# A nanobody against a Deinococcus DUF5666 domain

A tryptophan on one of the target's strands is the most distinctive residue of this binding site, which also holds small hydrophobic side chains and several arginines. The target is a DUF5666 domain-containing protein from Deinococcus, possibly a single domain of it, and the binder is a 120-residue nanobody. All structures and binding effects described here are computed predictions, not measurements.

Target sequence: MLCAALLALSPVAQASTPQPITLKLLREGVLLSGTLKLSRSDELLGVWSSAGRARLMRCEPRCKVVSSLPVPGTLTVGPDARARVVLGGTFKVGQRVGLVFRLKNSQILSVQAVVTR

Starting nanobody: QVQLQESGGGLVQAGGSLRLSCAASGSTFKFNLMGWYRQAPGKQRELVAHSIGPDDIDYADSVKGRFTISRDNAKNTVYLQMNSLKPEDTAVYYCNALRLSDSDKNQRYWGQGTQVTVSS

Here is the predicted structure of the unmutated complex.
Amino acid sequence: MLCAALLALSPVAQASTPQPITLKLLREGVLLSGTLKLSRSDELLGVWSSAGRARLMRCEPRCKVVSSLPVPGTLTVGPDARARVVLGGTFKVGQRVGLVFRLKNSQILSVQAVVTR
Amino acid sequence: QVQLQESGGGLVQAGGSLRLSCAASGSTFKFNLMGWYRQAPGKQRELVAHSIGPDDIDYADSVKGRFTISRDNAKNTVYLQMNSLKPEDTAVYYCNALRLSDSDKNQRYWGQGTQVTVSS
Repeated sequence: MLCAALLALSPVAQASTPQPITLKLLREGVLLSGTLKLSRSDELLGVWSSAGRARLMRCEPRCKVVSSLPVPGTLTVGPDARARVVLGGTFKVGQRVGLVFRLKNSQILSVQAVVTR
Repeated sequence: QVQLQESGGGLVQAGGSLRLSCAASGSTFKFNLMGWYRQAPGKQRELVAHSIGPDDIDYADSVKGRFTISRDNAKNTVYLQMNSLKPEDTAVYYCNALRLSDSDKNQRYWGQGTQVTVSS
């Protein structure tokens, strides 16, 4: 009885909730915008597309390039956030871009994102 | 069907070297990322090294300076040169490949693994 109930209630613990990451168009690249939500705290070590590696930045209030960004359960990135992720290259509005996130403890996460204005 | 097949594992004395190979078959496309993970008994699978291209290489801190990843994209093959091996490197080593897609789902593939045992 309890074993059947536990099996019904024990889905994989990692909440792979689709997080709508979008890419805001810049002059020479794109800025990631959205929220990375993890089931436990981790550290973002890098982001890649087929176009190359992104720069990770922390803005407090001046921005500086960093080697990693803490993810204390949640990391918000974007034009109004303290954490920013910038991918160089040529993009256009509506383009889909596959992304790889390198996380210290969760290893690799991949998503697709759409370029917006 | 995409299949990843590891080879080159075995038993080696501490301080020795091994070279792992992983060939991908059943695919006409190239992978954006190829890499190596390992899993020791009773531990979680951990990243060893990955390559998104010739210049974008990432290593676990525990293997940095001792292990070298390389790729032959014409053969859809990734290699791991393991030098100065330690007993702590004993694990099953898994090949991993990722295809990023701008139109479909991203696809991640795993090999069946090859055992590496480092004796003291």

Residues are numbered sequentially along each chain, without an antibody numbering scheme. In the starting model, the binder's CDR2 loop meets target Trp48 and Arg102, while its CDR3 loop lies across target Gly98 to Val100 and Ile108 to Gln112. Every change is made in the binder, and each variant is compared with the running best, initially the starting design.

## CDR3 and the acidic residues of CDR2

The first variant is L100H, at a CDR3 leucine that packs against target Ser49, Gly98 and Leu99. Predicted affinity falls sharply, and the model finds no reliable binding pose. A likely reason is that this largely nonpolar patch suits a branched aliphatic side chain better than a flat, polar ring.

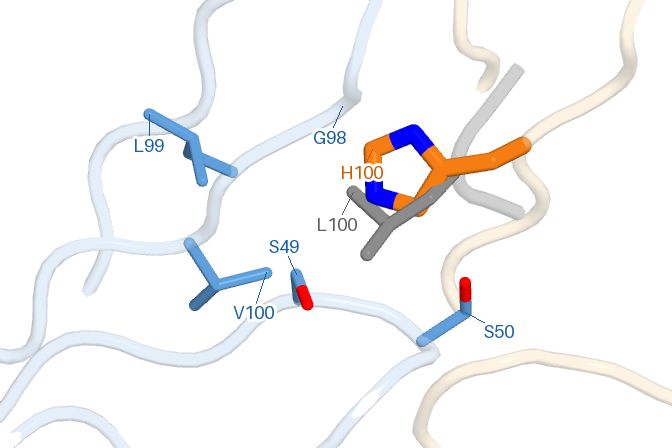
L100H is shown near target Ser49, Gly98, Leu99 and Val100, with the old side chain gray, the new one orange and target residues blue. Each close-up shows one of several predicted models, with close polar atoms joined by dashes; some don't hold up in repeat predictions, and the text doesn't count them.

In D56S/D58L/N106G, binder Asp56 starts out packing against and hydrogen-bonding to target Trp48, and Asp58 forms a salt bridge with target Arg102. Binder Asn106 rests on target Ser110 and hydrogen-bonds to the Val111 backbone. The result is a large fall in predicted affinity, again without a dependable pose. Leucine cannot form the salt bridge and glycine has no side chain to bond with, but their separate costs are unknown.

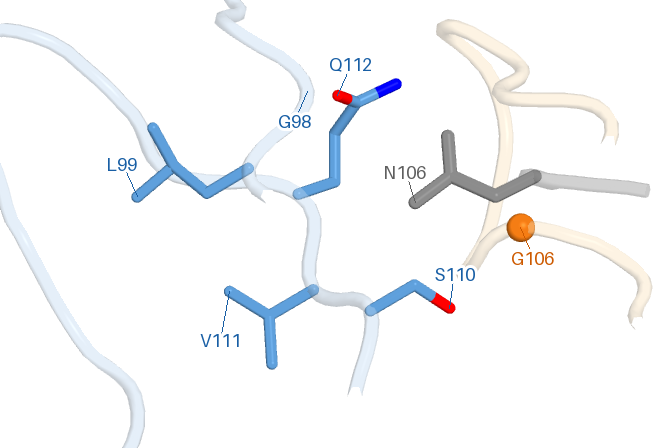
N106G is shown beside target Ser110, Val111 and Gln112.

L98A/S103G/N106H replaces binder Leu98, which packs on target Val100 and Ser110, and Ser103, which only grazes target Arg96 and Gln112, together with Asn106. Predicted affinity falls. Neither Ala98 nor His106 holds a steady contact, and Gly103 merely brushes target Arg96. Binder Leu33 picks up target Val100, but CDR3 loses hydrogen bonds to target Gly98 and Gln112, suggesting that the loop loosens as a whole.

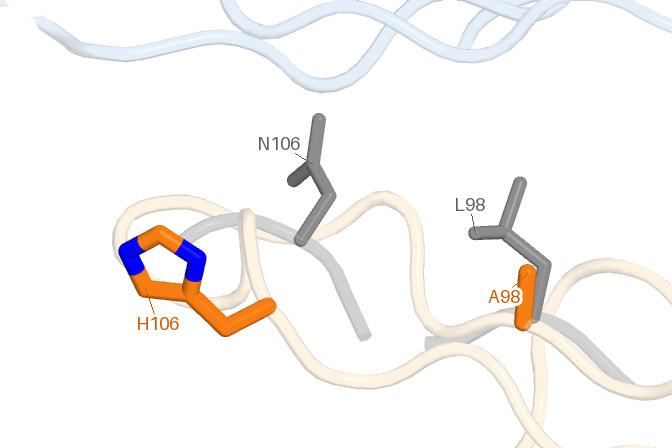
N106H and L98A are shown with no target residue close enough to be drawn.

D56S alone alters the binder aspartate that contacts target Trp48. Predicted affinity is essentially unchanged, so the starting design remains the running best. The pose shifts: Ser56 hydrogen-bonds to the backbone of target Ser49 and packs on Ser50, while CDR3 loses its bonds to the target Gly98 and Val111 backbones. A charge at position 56 appears dispensable, and this change alone is unlikely to explain the fall with D56S/D58L/N106G.

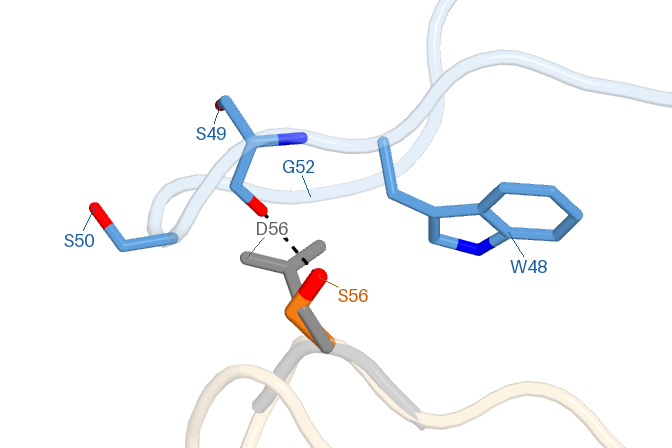
D56S is shown with target Trp48, Ser49, Ser50 and Gly52.

## CDR2 at target Trp48

I52Y/G53T/D56S changes binder Ile52 and Asp56, both against target Trp48, and Gly53, which has no stable contact. Predicted affinity rises, and this variant becomes the running best. Tyr52 packs on both target Trp48 and Val100, Ser56 keeps the packing and hydrogen bond to Trp48, and Thr53 barely reaches the target. A broad aromatic ring plausibly covers this hydrophobic surface better than isoleucine, although tyrosine's contribution is not isolated.

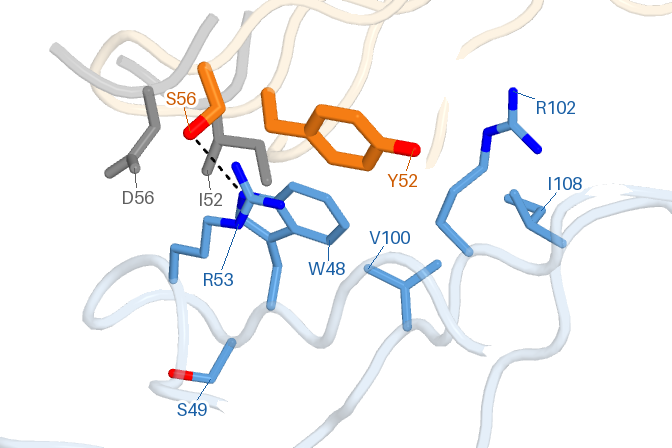
I52Y and D56S are shown among target Trp48, Arg53, Val100 and Arg102.

## The charged and hydrophobic contacts around the strands

D58R/L100S/S103D involves binder Asp58, paired with target Arg102; Leu100, lying on target Ser49 and Gly98 to Val100; and Ser103, whose backbone bonds to target Gln112. Predicted affinity drops steeply, and no pose can be trusted. Arginine would face a like charge and serine would leave much of the leucine's patch uncovered, so either could contribute, as could the new aspartate.

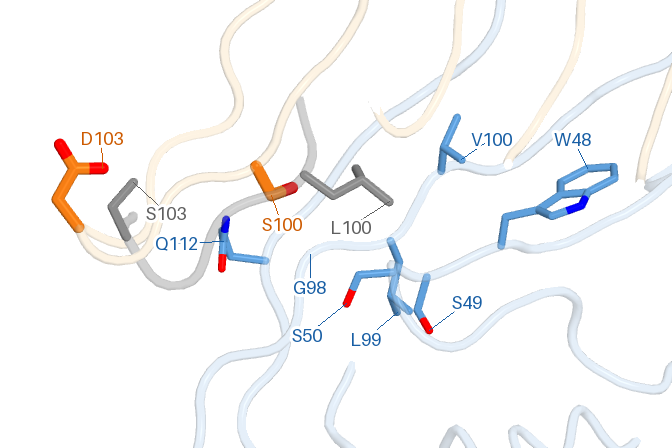
L100S and S103D are shown with target Ser49, Gly98, Leu99, Val100 and Gln112.

In H50R/S56N/S101I, binder His50 initially just reaches target Ile108, Ser56 contacts target Trp48, and the Ser101 backbone bonds to target Gln112. Predicted affinity falls a long way. Arg50 remains marginal, Asn56 packs on target Trp48 and bonds to Arg102, and Ile101 keeps the backbone bond. Elsewhere, binder Leu98 leaves target Val100 and Asn106 loses its bond to target Val111. These losses may matter, but the contacts do not explain a fall of this size well.

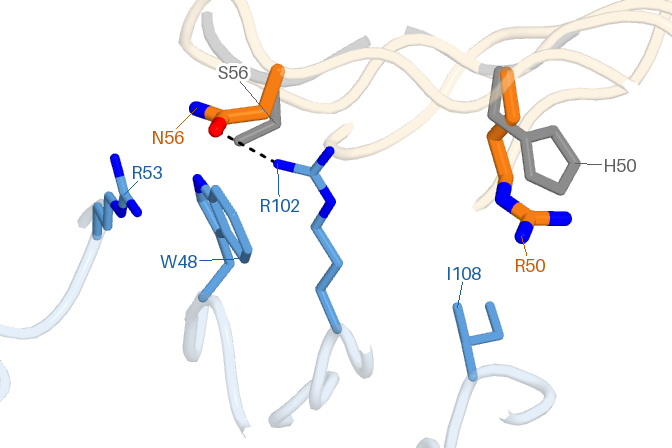
S56N and H50R are shown near target Trp48, Arg53, Arg102 and Ile108.

N106A/R108V replaces binder Asn106, which lies on target Ser110 and bonds to Val111 and Gln112, and binder Arg108, which packs on target Ile108. A large fall in predicted affinity follows, with no convincing pose. Alanine lacks the amide and valine has much less reach than arginine, so this end of CDR3 may lose its hold on the target.

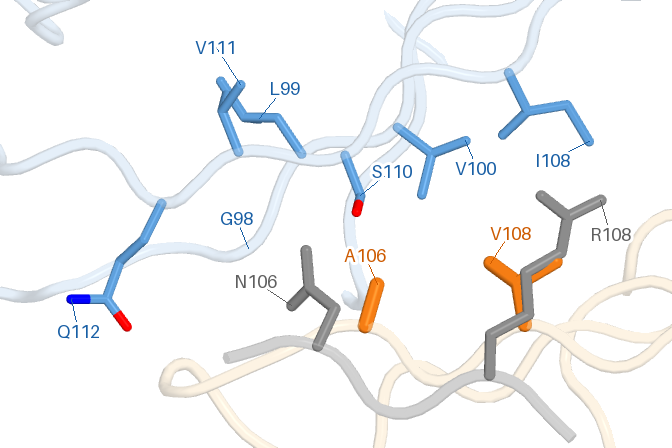
N106A and R108V are shown beside target Ile108, Ser110, Val111 and Gln112.

## CDR2 at target Arg53, and the neighboring loops

P54D changes a binder proline that only brushes target Gly52. Predicted affinity rises, making this the running best, with the earlier I52Y/G53T/D56S retained. Asp54 packs on target Trp48 and forms a salt bridge with target Arg53. Binder Ser56 moves its hydrogen bond from Trp48 to that arginine, Tyr52 gains packing on target Arg102, and Leu33 reaches target Ile108. The gain probably comes from giving the arginine an oppositely charged partner.

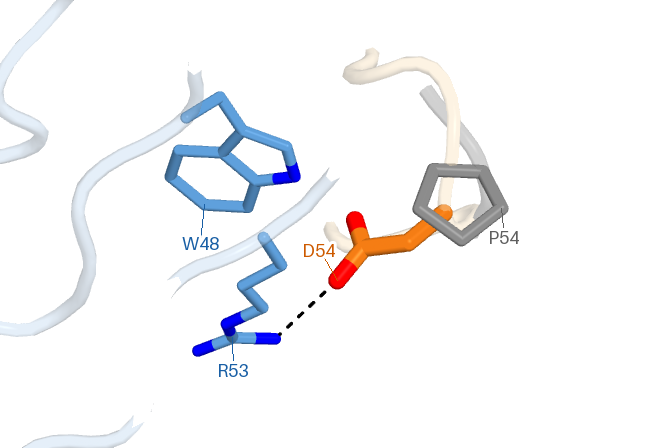
P54D is shown with target Trp48 and Arg53.

D54Q replaces the binder aspartate that contacts target Trp48 and Arg53. Here predicted affinity falls. Gln54 makes no lasting contact, and binder Ser56 also lets go of both target residues. Since proline and glutamine each fare worse than aspartate, the short, negatively charged side chain seems to matter more than simply removing proline.

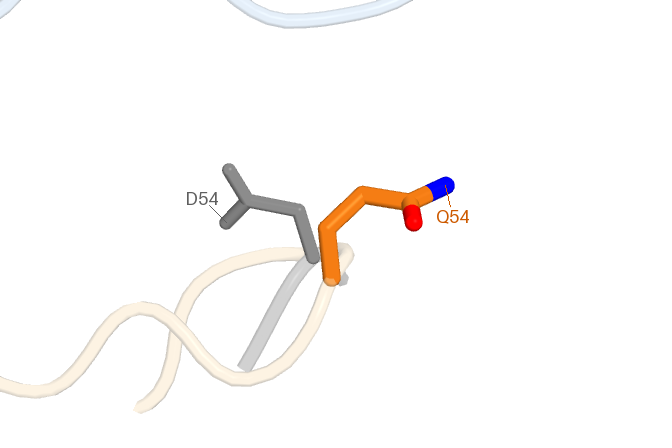
D54Q is shown with no target residue near enough to be drawn.

L33I/I57N alters binder Leu33 in CDR1, which packs on target Ile108, and Ile57, whose backbone bonds to target Arg102. The variant shows a fall in predicted affinity. Ile33 packs on target Val100 instead, and Asn57 has no steady contact. Binder Asp54 loses its salt bridge and Tyr52 leaves target Arg102, so one or both changes may disturb how CDR2 sits.

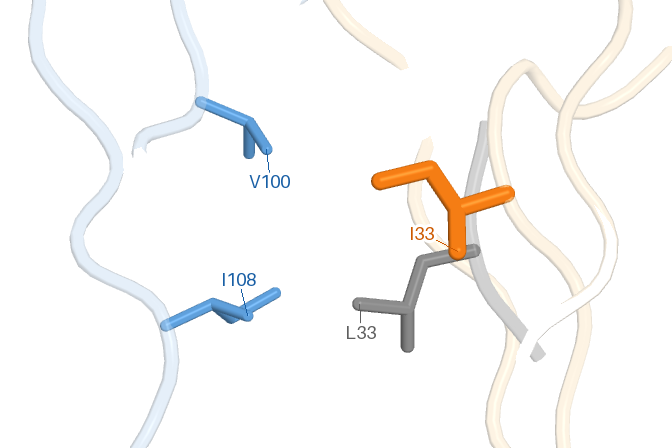
L33I is shown with target Val100 and Ile108.

S56R/L98F/D104E changes binder Ser56, which contacts target Trp48 and Arg53; Leu98, on target Val100; and Asp104, whose backbone bonds to target Gln112. Predicted affinity falls markedly. In a shifted pose, Phe98 packs on target Val100 and Ser110, while Glu104 has no stable contact. Arg56 touches target Trp48 and bonds to the Ser49 backbone, but it sits close to target Arg53, and the Asp54 salt bridge disappears. Repulsion between the arginines may be part of the cost.

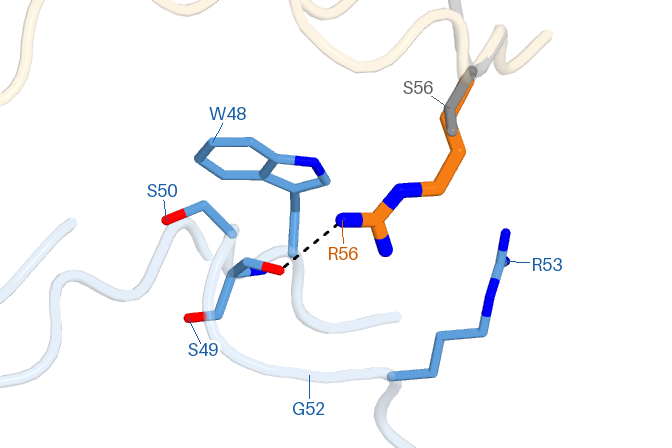
S56R is shown among target Trp48, Ser49, Ser50 and Arg53.

## The rim of the interface and the center of CDR3

N32A/S103T involves binder Asn32, which grazes target Ser49 and Ser50, and Ser103, which now only skims target Arg96 and Gln112. Predicted affinity rises, and both changes are carried into the running best. Ala32 lightly touches target Val100, and Thr103 stays at the margin of the same residues as before. The contacts do not account for the gain.

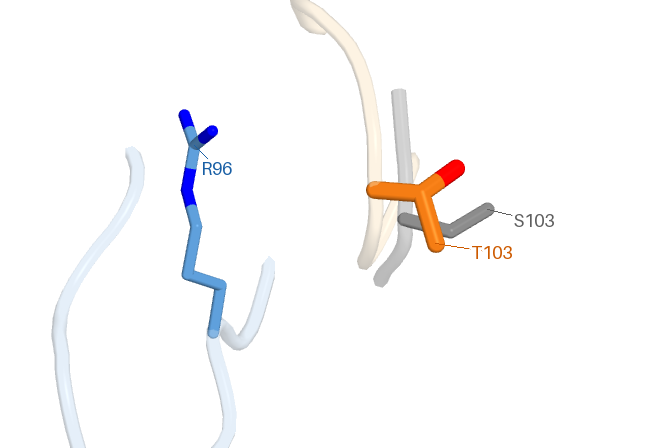
S103T is shown near target Arg96.

L100H/R108N replaces binder Leu100, on target Ser49 and Gly98 to Val100, and binder Arg108, on target Ile108. There is a steep fall in predicted affinity. The pose moves, His100 ends up against target Ser50 and Val97, and Asn108 leaves target Ile108. Binder Asp102 and Asn106 also lose contacts, consistent with CDR3 slipping from its seat.

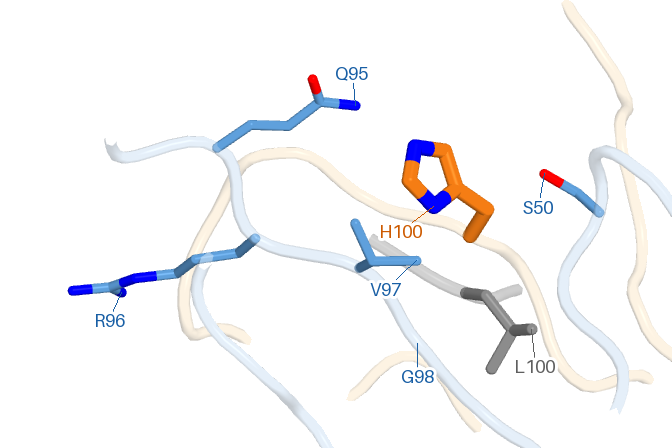
L100H is shown with target Ser50, Arg96, Val97 and Gly98.

I57T/L100H combines the change at that same leucine with one at binder Ile57, which has no steady contact in the running best. Predicted affinity falls heavily. Thr57 stays clear of the target. His100 packs on target Ser49, Ser50, Gly98 and Val100 and bonds to the Ser50 backbone, but no longer packs on target Leu99, and binder Asn106 loses its bond to target Val111. The new hydrogen bond apparently cannot replace the leucine's nonpolar fit.

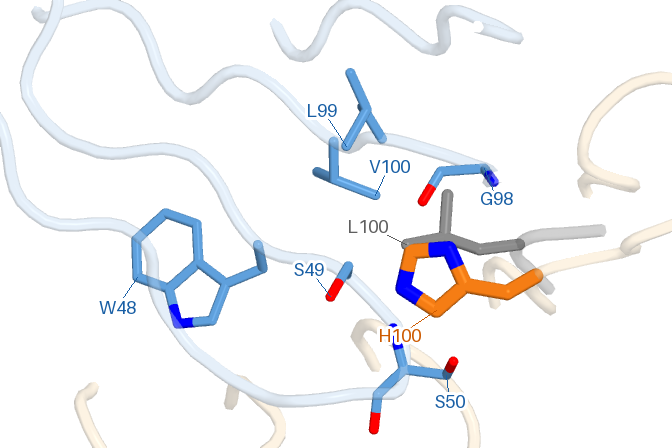
L100H is shown among target Ser49, Ser50, Gly98, Leu99 and Val100.

K30T/I57T/L100H changes binder Lys30 and Ile57, neither in steady contact, along with Leu100 on its target patch. Once more, predicted affinity falls sharply. Neither threonine engages the target. His100 bonds to the backbones of target Ser49 and Gly98 and packs on Ser49 and Ser50, but leaves Leu99 and Val100. Together with L100H alone, this points to the exchange of hydrophobic packing for polar contacts as the likely cost.

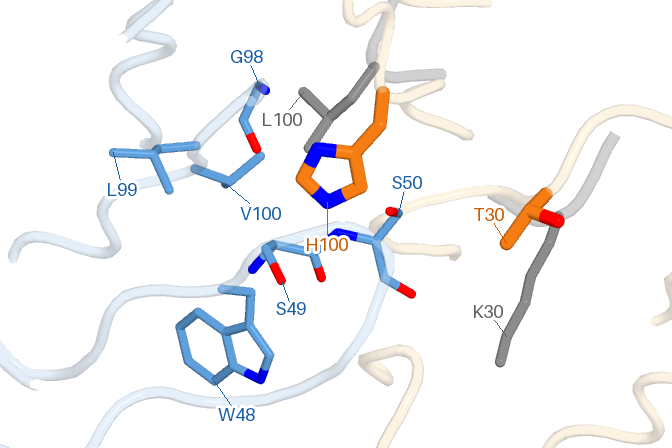
L100H and K30T are shown with target Trp48, Ser49, Ser50, Gly98, Leu99 and Val100.

## What the predictions favor at this site

The best design overall carries N32A/I52Y/G53T/P54D/D56S/S103T. Its predicted affinity is far above that of the start, and its interface is modelled with moderate confidence.

Final nanobody: QVQLQESGGGLVQAGGSLRLSCAASGSTFKFALMGWYRQAPGKQRELVAHSYTDDSIDYADSVKGRFTISRDNAKNTVYLQMNSLKPEDTAVYYCNALRLSDTDKNQRYWGQGTQVTVSS

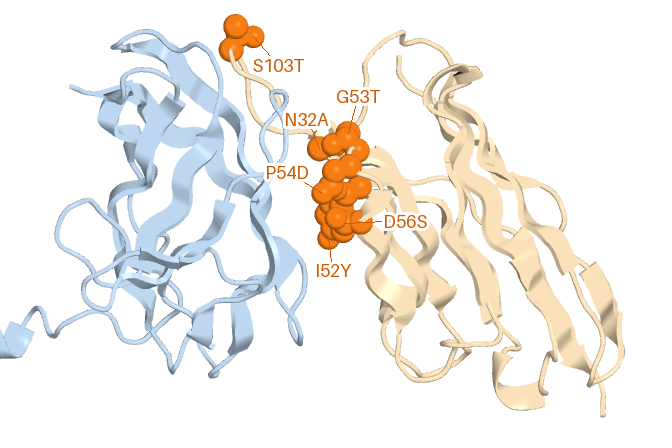
The final complex is shown with the target pale blue, the binder pale orange and the side chains that differ from the start as orange spheres.

In CDR2, the predictions favor acidic partners for the target's arginines: binder Asp54 for Arg53, supported by single changes, and Asp58 for Arg102, changed only in combinations. The best design also places an aromatic Tyr52 against target Trp48 and Arg102, and a small, polar Ser56 within bonding reach of target Arg53.

In CDR3, they favor leucine at binder position 100, covering target Ser49 and Gly98 to Val100. Combined changes also support keeping binder Leu98 on target Val100, the Asn106 amide beside target Ser110 and Val111, and the long Arg108 on target Ile108, which binder Leu33 and His50 also contact. Hydrogen bonds from the binder Ser101 and Asp104 backbones to target Gln112, and from Asp102 to the target Gly98 backbone, complete this surface.

The predictions argue against histidine at binder position 100, even when it adds hydrogen bonds, and against giving up the charge at 54. Less directly, they argue against serine at 100, replacing Asn106, and arginine at 56 or 58, where it faces the target's own positive charges.